# Minibinder design against a bacterial SRPBCC family protein

Target sequence: MATIRSHARVHRNADDVWKVIGDPTRIVQWFPGVTAVTVEDNIRTLTLAAGLPVFEEIVTLDNRMRRFQYRITGPLPVKYHLGTMDVIEDGEPGCLLMYSTEISPDPMAFVLDGVISEGIENLARMLNDHTEDER

Starting binder sequence: SASIEIFELLAEIKVYYAELKNGSLSGEEIKAKDAKIRKKLEKIKREFANNKDDFKGINEEQIDEVLEVLDKLYEKAK

A model of the two together, with the target as the first chain:
């Protein structure tokens, strides 16, 4: 079992950021390699660039805490996976994005660390660039 | 990026393994998929050797561990 975590600072209020993160379908806009997404009940299905599906279960979607958790159910060589995204108000006009993953077997953590780090960088860039009025 | 390519290849190998187990592939399809997966594994090894920064802090030992996971999945799929 391995734990990986990435973070990014966004110069927008937490509610605006949560409109993106708290909507499970908007992952297509920021997570690398995702070309399509569908959500039915608590099942999120991602489509990767080669048409390959990834199936996920939404575990937590809490608008008050601003926490989103999901698990990959297949087809990936994981024994355990829990992804967690948190939006934490920072006290400035801004917030901290935390994106962590609990995963096994351990080599899968190296792959996911690269992907979620790239994803959170894309997300932060997208959110910060959209706020041209804060410049 | 190299990390998303590894992620996608892991999924592709798992799908291929399921197809082999359920007998849904012809001999020609198996040959083609084996060749495609092998080519992608070699591409990832070359990309690591040439562009280590694209792997987001993965060192040489860690990439060898990831490649070993890929090799085991590929051999199991055969």
């Amino acid at each position: 079992m391995a734990t990986i975590r990435s973070h990014a600072r966004v110069h927008r209020n937490a509610d605006d950021v949560w409109k993106v993160i708290g909507d499970p379908t908007r992952i297509v806009q920021w997570f690398p390699g995702v070309t399509a997404v569908t959500v039915e009940d608590n099942i999120r299905t991602l489509t990767l660039a080669a048409g390959l599906p990834v199936f996920e279960e939404i575990v937590t979607l809490d608008n008050r805490m601003r926490r989103f958790q999901y698990r990959i159910t297949g087809p990936l060589p994981v024994k355990y996976h829990l992804g967690t995204m948190d939006v934490i108000e920072d006290g400035e006009p801004g917030c901290l994005l935390m994106y962590s993953t609990e995963i096994s077997p351990d080599p899968m953590a190296f792959v996911l660390d690269g992907v979620i780090s790239e994803g959170i960088e894309n997300l932060a860039r997208m959110l910060n660039d959209h706020t041209e009025d804060e410049r | 990026s190299a990390s998303i390519e590894i992620f996608e290849l892991l999924a592709e190998i798992k799908v291929y393994y399921a197809e082999l187990k359920n007998g849904s592939l012809s001999g020609e399809e198996i040959k083609a998929k084996d060749a495609k997966i092998r080519k992608k594994l070699e591409k990832i090894k070359r990309e690591f050797a040439n562009n280590k920064d694209d792997f987001k802090g993965i060192n040489e030992e860690q990439i060898d561990e990831v490649l070993e996971v890929l090799d085991k999945l590929y051999e199991k799929a055969k």

All structures and binding outcomes described here were predicted by computer, not measured.

## Helix 1 and the facing target surface

The first design made the change I6L, which was predicted to be beneficial. The starting binder had no reliable placement on the target, whereas Leu6 now rested against target Val111. Leucine is as nonpolar as isoleucine but fits helices better, which may have helped. This became the parent sequence.

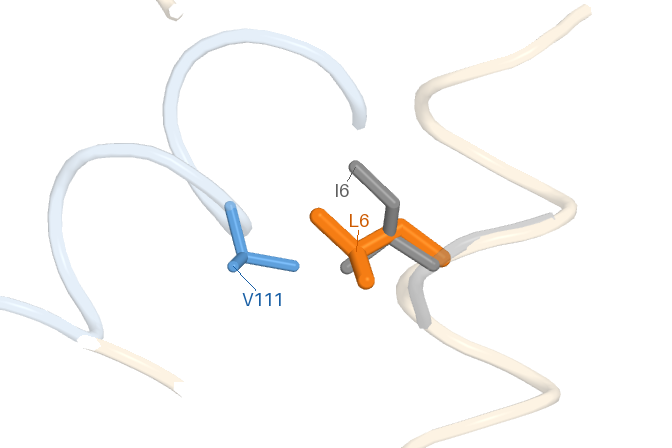
I6L beside target Val111, with the old side chain in gray, the new one in orange and the target in blue. Here and below, any dashes link polar atoms that lie close in one sampled model; the discussion ignores those that don't recur across predictions.

Together, S3L, L10A, E12V and E65F were predicted to be strongly deleterious. In the parent sequence, Ser3 had met target Gly114, Leu10 had covered target Pro77, Met108 and Val111, Glu12 had grazed target Leu52, and Glu65 had touched target Pro107. The variant could not be placed with confidence. Shortening Leu10 plausibly removed nonpolar packing, though any of the changes could have contributed.

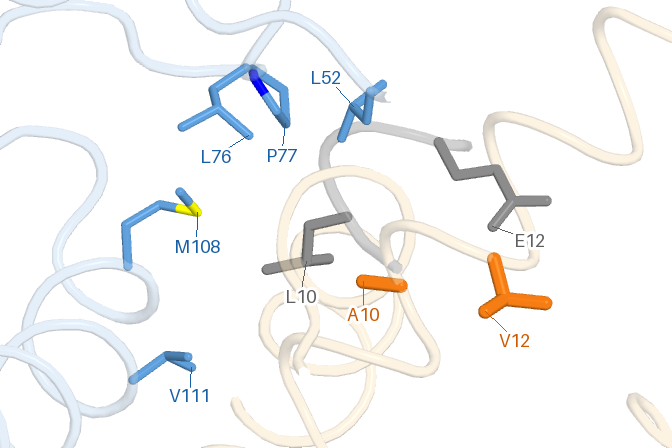
L10A and E12V with target Leu52, Leu76, Pro77, Met108 and Val111.

A11V was predicted to be beneficial and was kept. Both alanine and valine lay against target Pro75, so the contacts gave no clear explanation. The larger valine may simply have filled this nonpolar spot better.

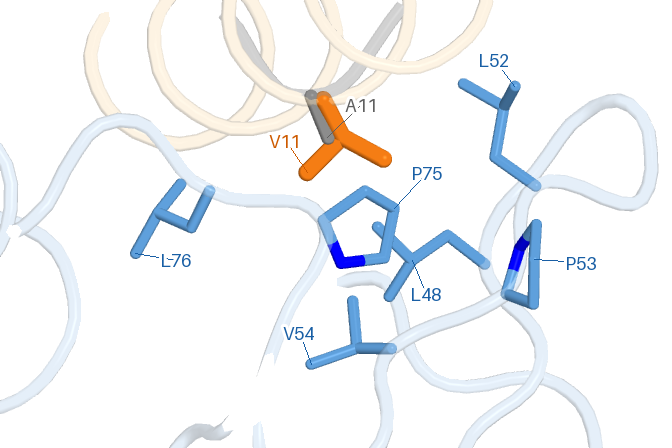
A11V among target Leu48, Leu52, Pro53, Val54, Pro75 and Leu76.

Pairing F7Q with L73M was predicted to be highly deleterious. Phe7 had occupied a hydrophobic pocket lined by target Leu48, Val54, Ile72, Leu76, Val111, Leu112 and Val115, while binder Leu73 had leaned on target Pro77. No dependable pose remained. A polar amide is a poor match for such a pocket, making F7Q the likelier cause, although it was not tried alone.

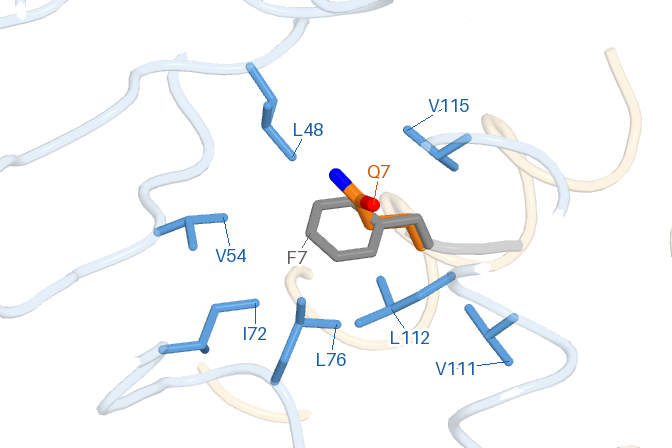
F7Q with target Leu48, Val54, Leu76, Val111, Leu112 and Val115.

The design with F7N and L10M also had a strongly deleterious predicted effect, and its placement was again uncertain. Asparagine put a short polar group where Phe7 had filled the pocket, and a more flexible methionine replaced Leu10, which had met target Pro77, Met108 and Val111. Seeing this twice suggested that position 7 needed a nonpolar side chain.

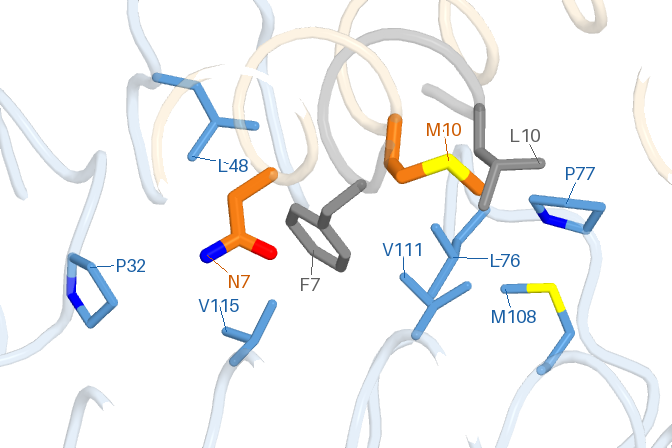
F7N and L10M laid onto the parent's pose, near target Leu48, Leu76, Pro77, Met108, Val111 and Val115.

E8R with I58V was predicted to be deleterious. Glu8 had packed against target Leu48, but Arg8 only brushed target Gly33, Leu48 and Leu52, none of which has a charged side chain. Val58 kept the isoleucine's contact with target Phe110, while binder Gln62 lost its contact with that ring. Looser packing at either site could have been responsible.

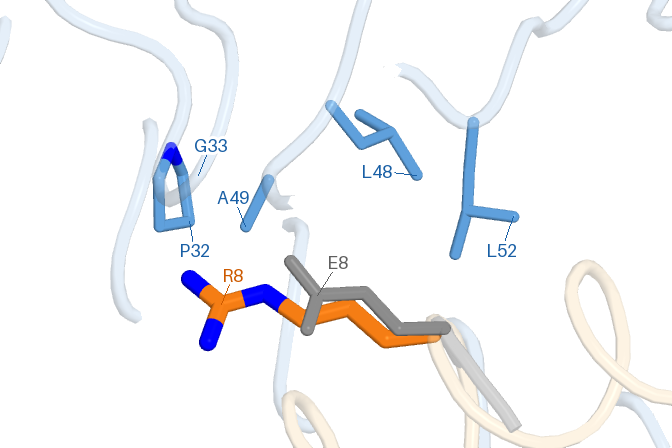
E8R near target Pro32, Gly33, Leu48, Ala49 and Leu52.

## Helix 3 and the flanks of the pocket

Combining G57N and V69F was predicted to be beneficial, and both entered the parent sequence. Gly57 had no consistent partner, whereas Asn57 reached target Asp113. Val69 had touched only target Pro107, but Phe69 spread across target Pro77, Pro105, Pro107 and Met108. Aromatic rings pack well against prolines, so either new contact may have helped. Binder Glu65 also gained target Phe110, while Phe7 lost target Val111.

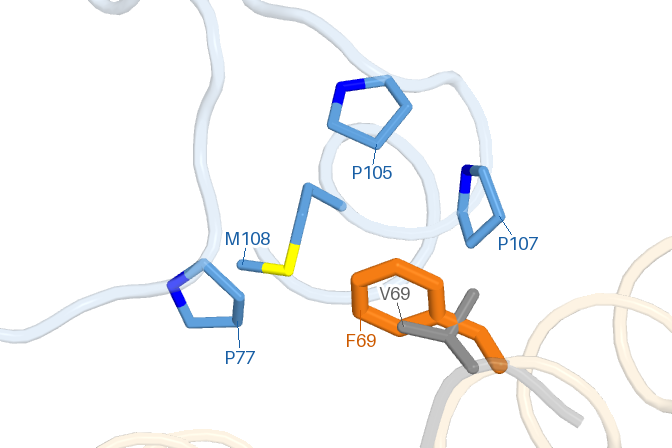
V69F with target Pro77, Pro105, Pro107 and Met108.

The prediction for L6K with L10F was deleterious. Lys6 only skimmed target Val111, where leucine had packed, and Phe10 met the same target Pro77, Met108 and Val111 as Leu10. Other contacts shifted both ways, with binder Phe7 regaining target Val111 and Val66 losing it. A charge beside this nonpolar surface, or the ring's extra bulk, may have disturbed the fit.

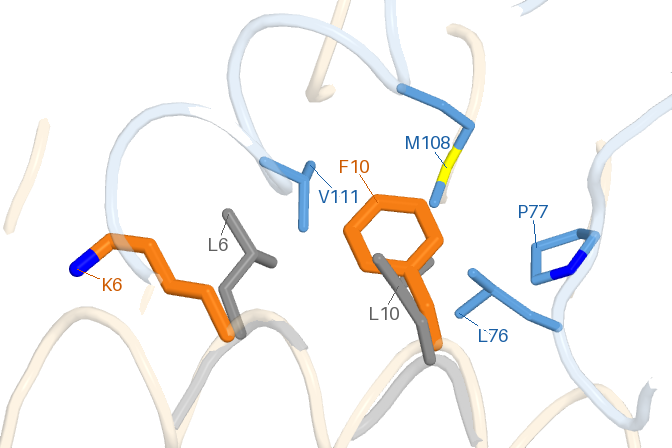
L10F and L6K with target Leu76, Pro77, Met108 and Val111.

On its own, I4V was predicted to be neutral, so the parent sequence stayed as it was. The shorter valine still met target Pro32 but no longer reached target Val115, a contact that apparently mattered little.

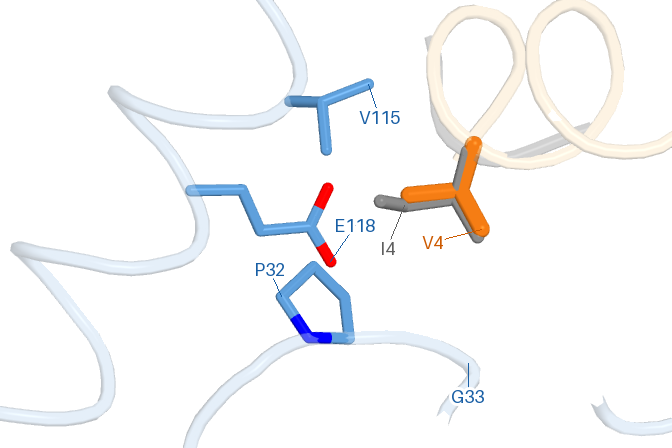
I4V near target Pro32, Gly33, Val115 and Glu118.

V66W was predicted to be severely deleterious. Like the valine, Trp66 lay against target Pro107, Phe110 and Val111, and it added a hydrogen bond to the Pro107 backbone. However, binder Ile4, Val11 and Glu65 lost target Val115, Val54 and Phe110, respectively, although Phe7 regained target Val111. The bulky indole probably shifted the binder, at a cost the hydrogen bond could not repay.

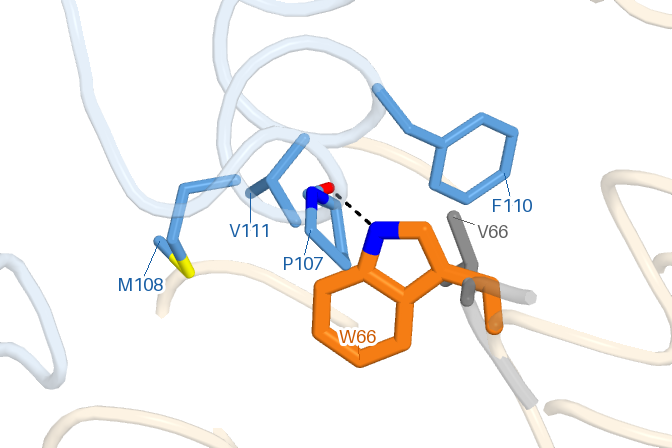
V66W with target Pro107, Met108, Phe110 and Val111.

## The binder loop and the edges of the interface

A design carrying K14A, D53I, K56R and K76E was predicted to be beneficial and became the parent sequence. Lys14 had stretched over target Pro75, Leu76 and Pro77. Ala14 touched only Pro75, but binder Leu10 and Val11 now reached target Leu76. Lys56 had lacked a steady partner, whereas Arg56 lay along target Gly114, Ser117 and Glu118 and formed a salt bridge with target Glu121. Binder positions 53 and 76 made no lasting contact before or after. The salt bridge and a closer approach to target Leu76 were both plausible, unseparated contributors.

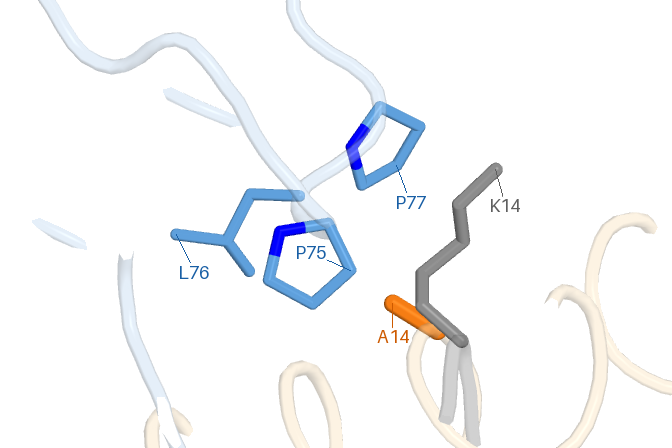
K14A beside target Pro75, Leu76 and Pro77.

I4V with Y17R was predicted to be beneficial, and both were carried forward. Val4 kept target Pro32 but gave up target Gly33, and Arg17 grazed target Pro77, where tyrosine had made no stable contact. Target Leu76 gained binder Ala14 and lost Phe7. The earlier neutral result for I4V hinted at Y17R as the cause, but the parent sequence had since changed, and the contacts explained little.

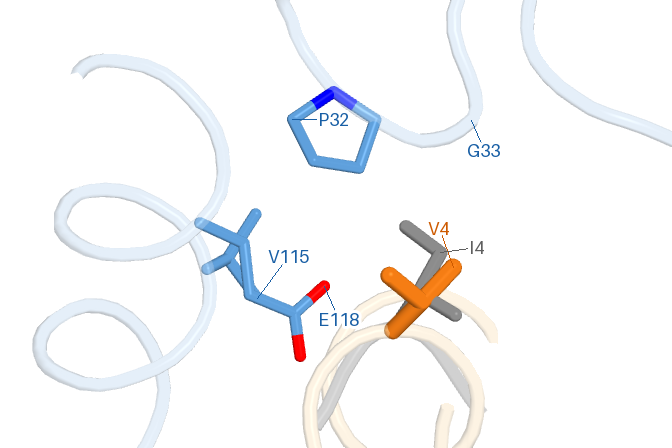
I4V with target Pro32, Gly33, Val115 and Glu118.

Q62K and I63M were jointly predicted to be beneficial and joined the parent sequence. Lys62 packed against target Phe110 as glutamine had, and neither residue at binder position 63 engaged the target. Lysine can lay its aliphatic stem along an aromatic ring, but the contacts did not account for the gain. Binder Leu10 even lost target Pro77, and Val11 lost target Leu52.

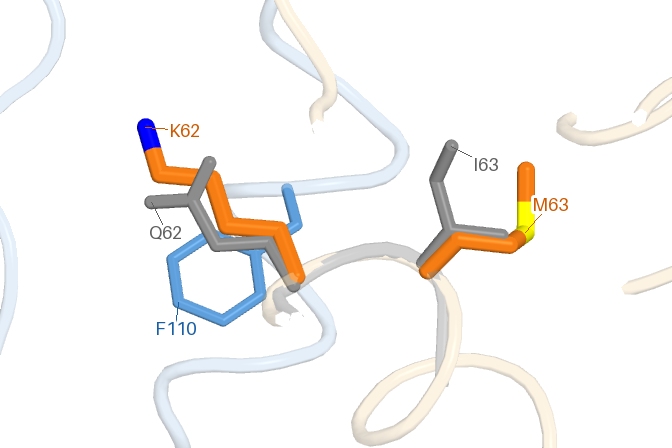
Q62K and I63M, shown with target Phe110.

Introducing S1T and A14K was predicted to be strongly deleterious. Thr1 preserved the serine's hydrogen bond to target Glu118 and added packing there. Lys14 extended the alanine's contacts with target Pro75 and Leu76 to Pro77, but binder Leu10 and Val11 lost target Leu76, undoing what they had gained in the K14A design. The long lysine may have held helix 1 away from this target loop, though a role for S1T could not be excluded.

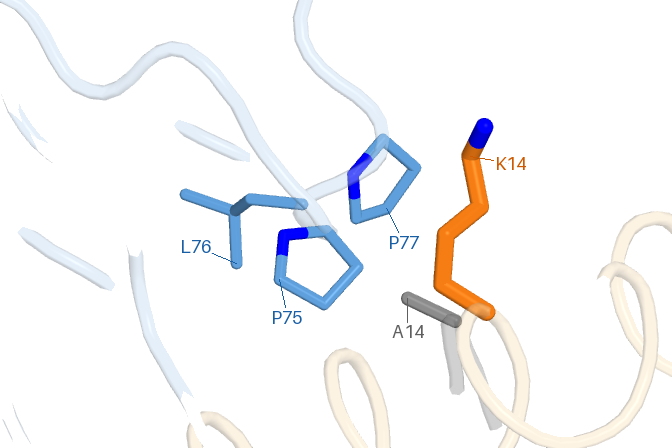
A14K beside target Pro75, Leu76 and Pro77.

## Contacts along helices 1 and 3

For S1H with V66L, the predicted effect was deleterious. His1 lost the serine's hydrogen bond and merely brushed target Glu118. Leu66 retained the valine's contacts with target Pro107 and Val111 but not Phe110. Either loss could have mattered, and together with V66W the result suggested that a compact side chain suited position 66.

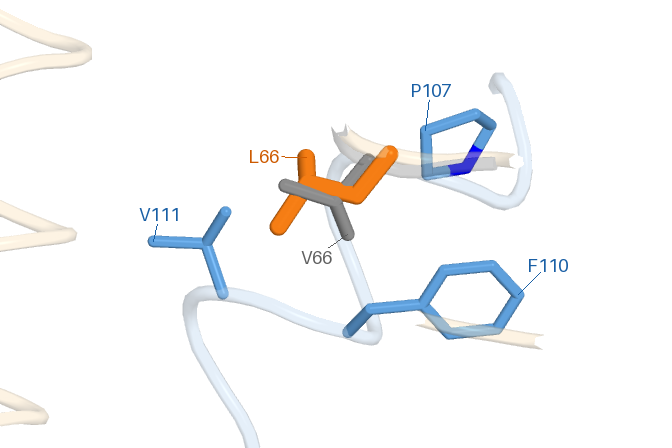
V66L with target Pro107, Phe110 and Val111.

E12I was predicted to be neutral and was not adopted. Glutamate and isoleucine both rested on target Leu52, and binder Val11 regained that residue. A more hydrophobic side chain seemed to offer no advantage here.

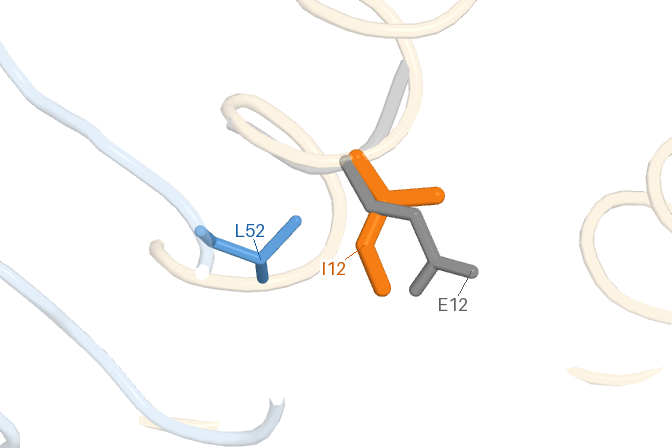
E12I beside target Leu52.

F7I combined with E65I was predicted to be deleterious and was set aside. Ile7 kept target Val111, Leu112 and Val115 but did not reach target Leu48 as phenylalanine had. Binder Val11 traded target Leu48 and Val54 for Leu52 and Pro53, and Ala14 lost target Leu76. Ile65 added target Pro107 to the glutamate's contact with Phe110. Isoleucine may have underfilled the pocket, although E65I could have shared the cost.

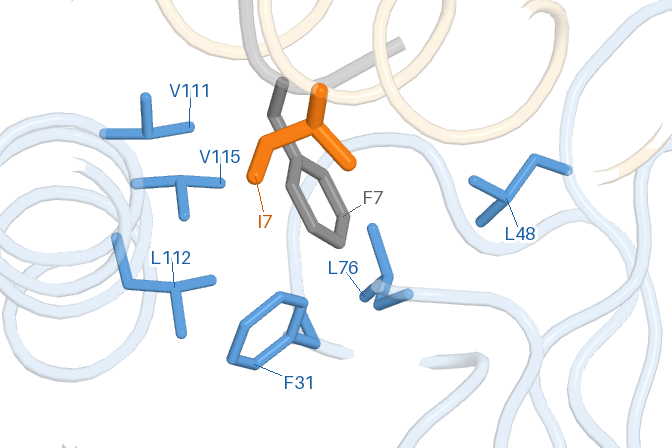
F7I among target Phe31, Leu48, Leu76, Val111, Leu112 and Val115.

## The resulting complex

The best design overall was the one that added Q62K and I63M. It also carried I4V, I6L, A11V, K14A, Y17R, D53I, K56R, G57N, V69F and K76E. It was predicted to be far better than the starting binder, and its interface was modelled with confidence.

Its sequence: SASVELFELLVEIAVYRAELKNGSLSGEEIKAKDAKIRKKLEKIKREFANNKIDFRNINEEKMDEVLEFLDKLYEEAK

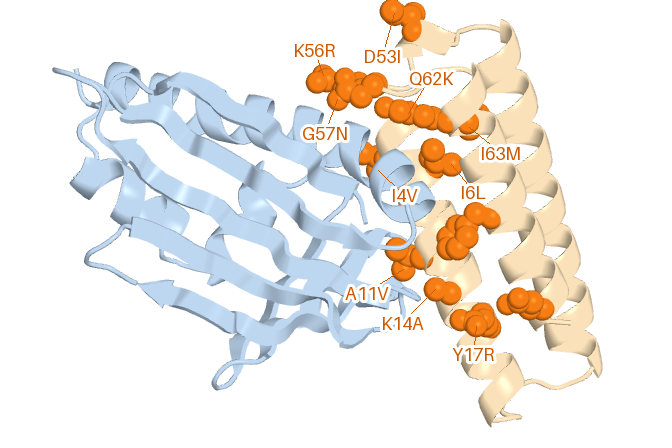
The whole final complex, with the target in pale blue, the binder in pale orange and side chains that differ from the start as orange spheres.

## What the predictions favored

The predictions favored a nonpolar face on helix 1, centered on Phe7 in the pocket formed by target Leu48, Val111, Leu112 and Val115. Around it, binder Leu6 met target Val111, Leu10 met target Leu76, Met108 and Val111, and Val11 met target Leu48, Val54 and Leu76. A small Ala14 appeared to suit target Pro75 and Leu76. On helix 3, the favored arrangement was a compact Val66 against target Pro107, Phe110 and Val111, with an aromatic Phe69 over target Pro105, Pro107 and Met108.

Polar contacts lay at the rim of the best model. Binder Ser1 hydrogen-bonded to target Glu118 and Asn57 to target Asp113, while Arg56 paired with target Glu121 and hydrogen-bonded to Ser117. Positions 4 and 12 tolerated the single changes tried.

The clearest thing to avoid was tryptophan at binder position 66. The predictions also disfavored designs with a polar or smaller residue at position 7, lysine at 6 or 14, or a replacement for Ser1 or Leu10, though each of these came with other changes. Only I6L and A11V were predicted to be beneficial in isolation, so the other gains were best credited to their combinations.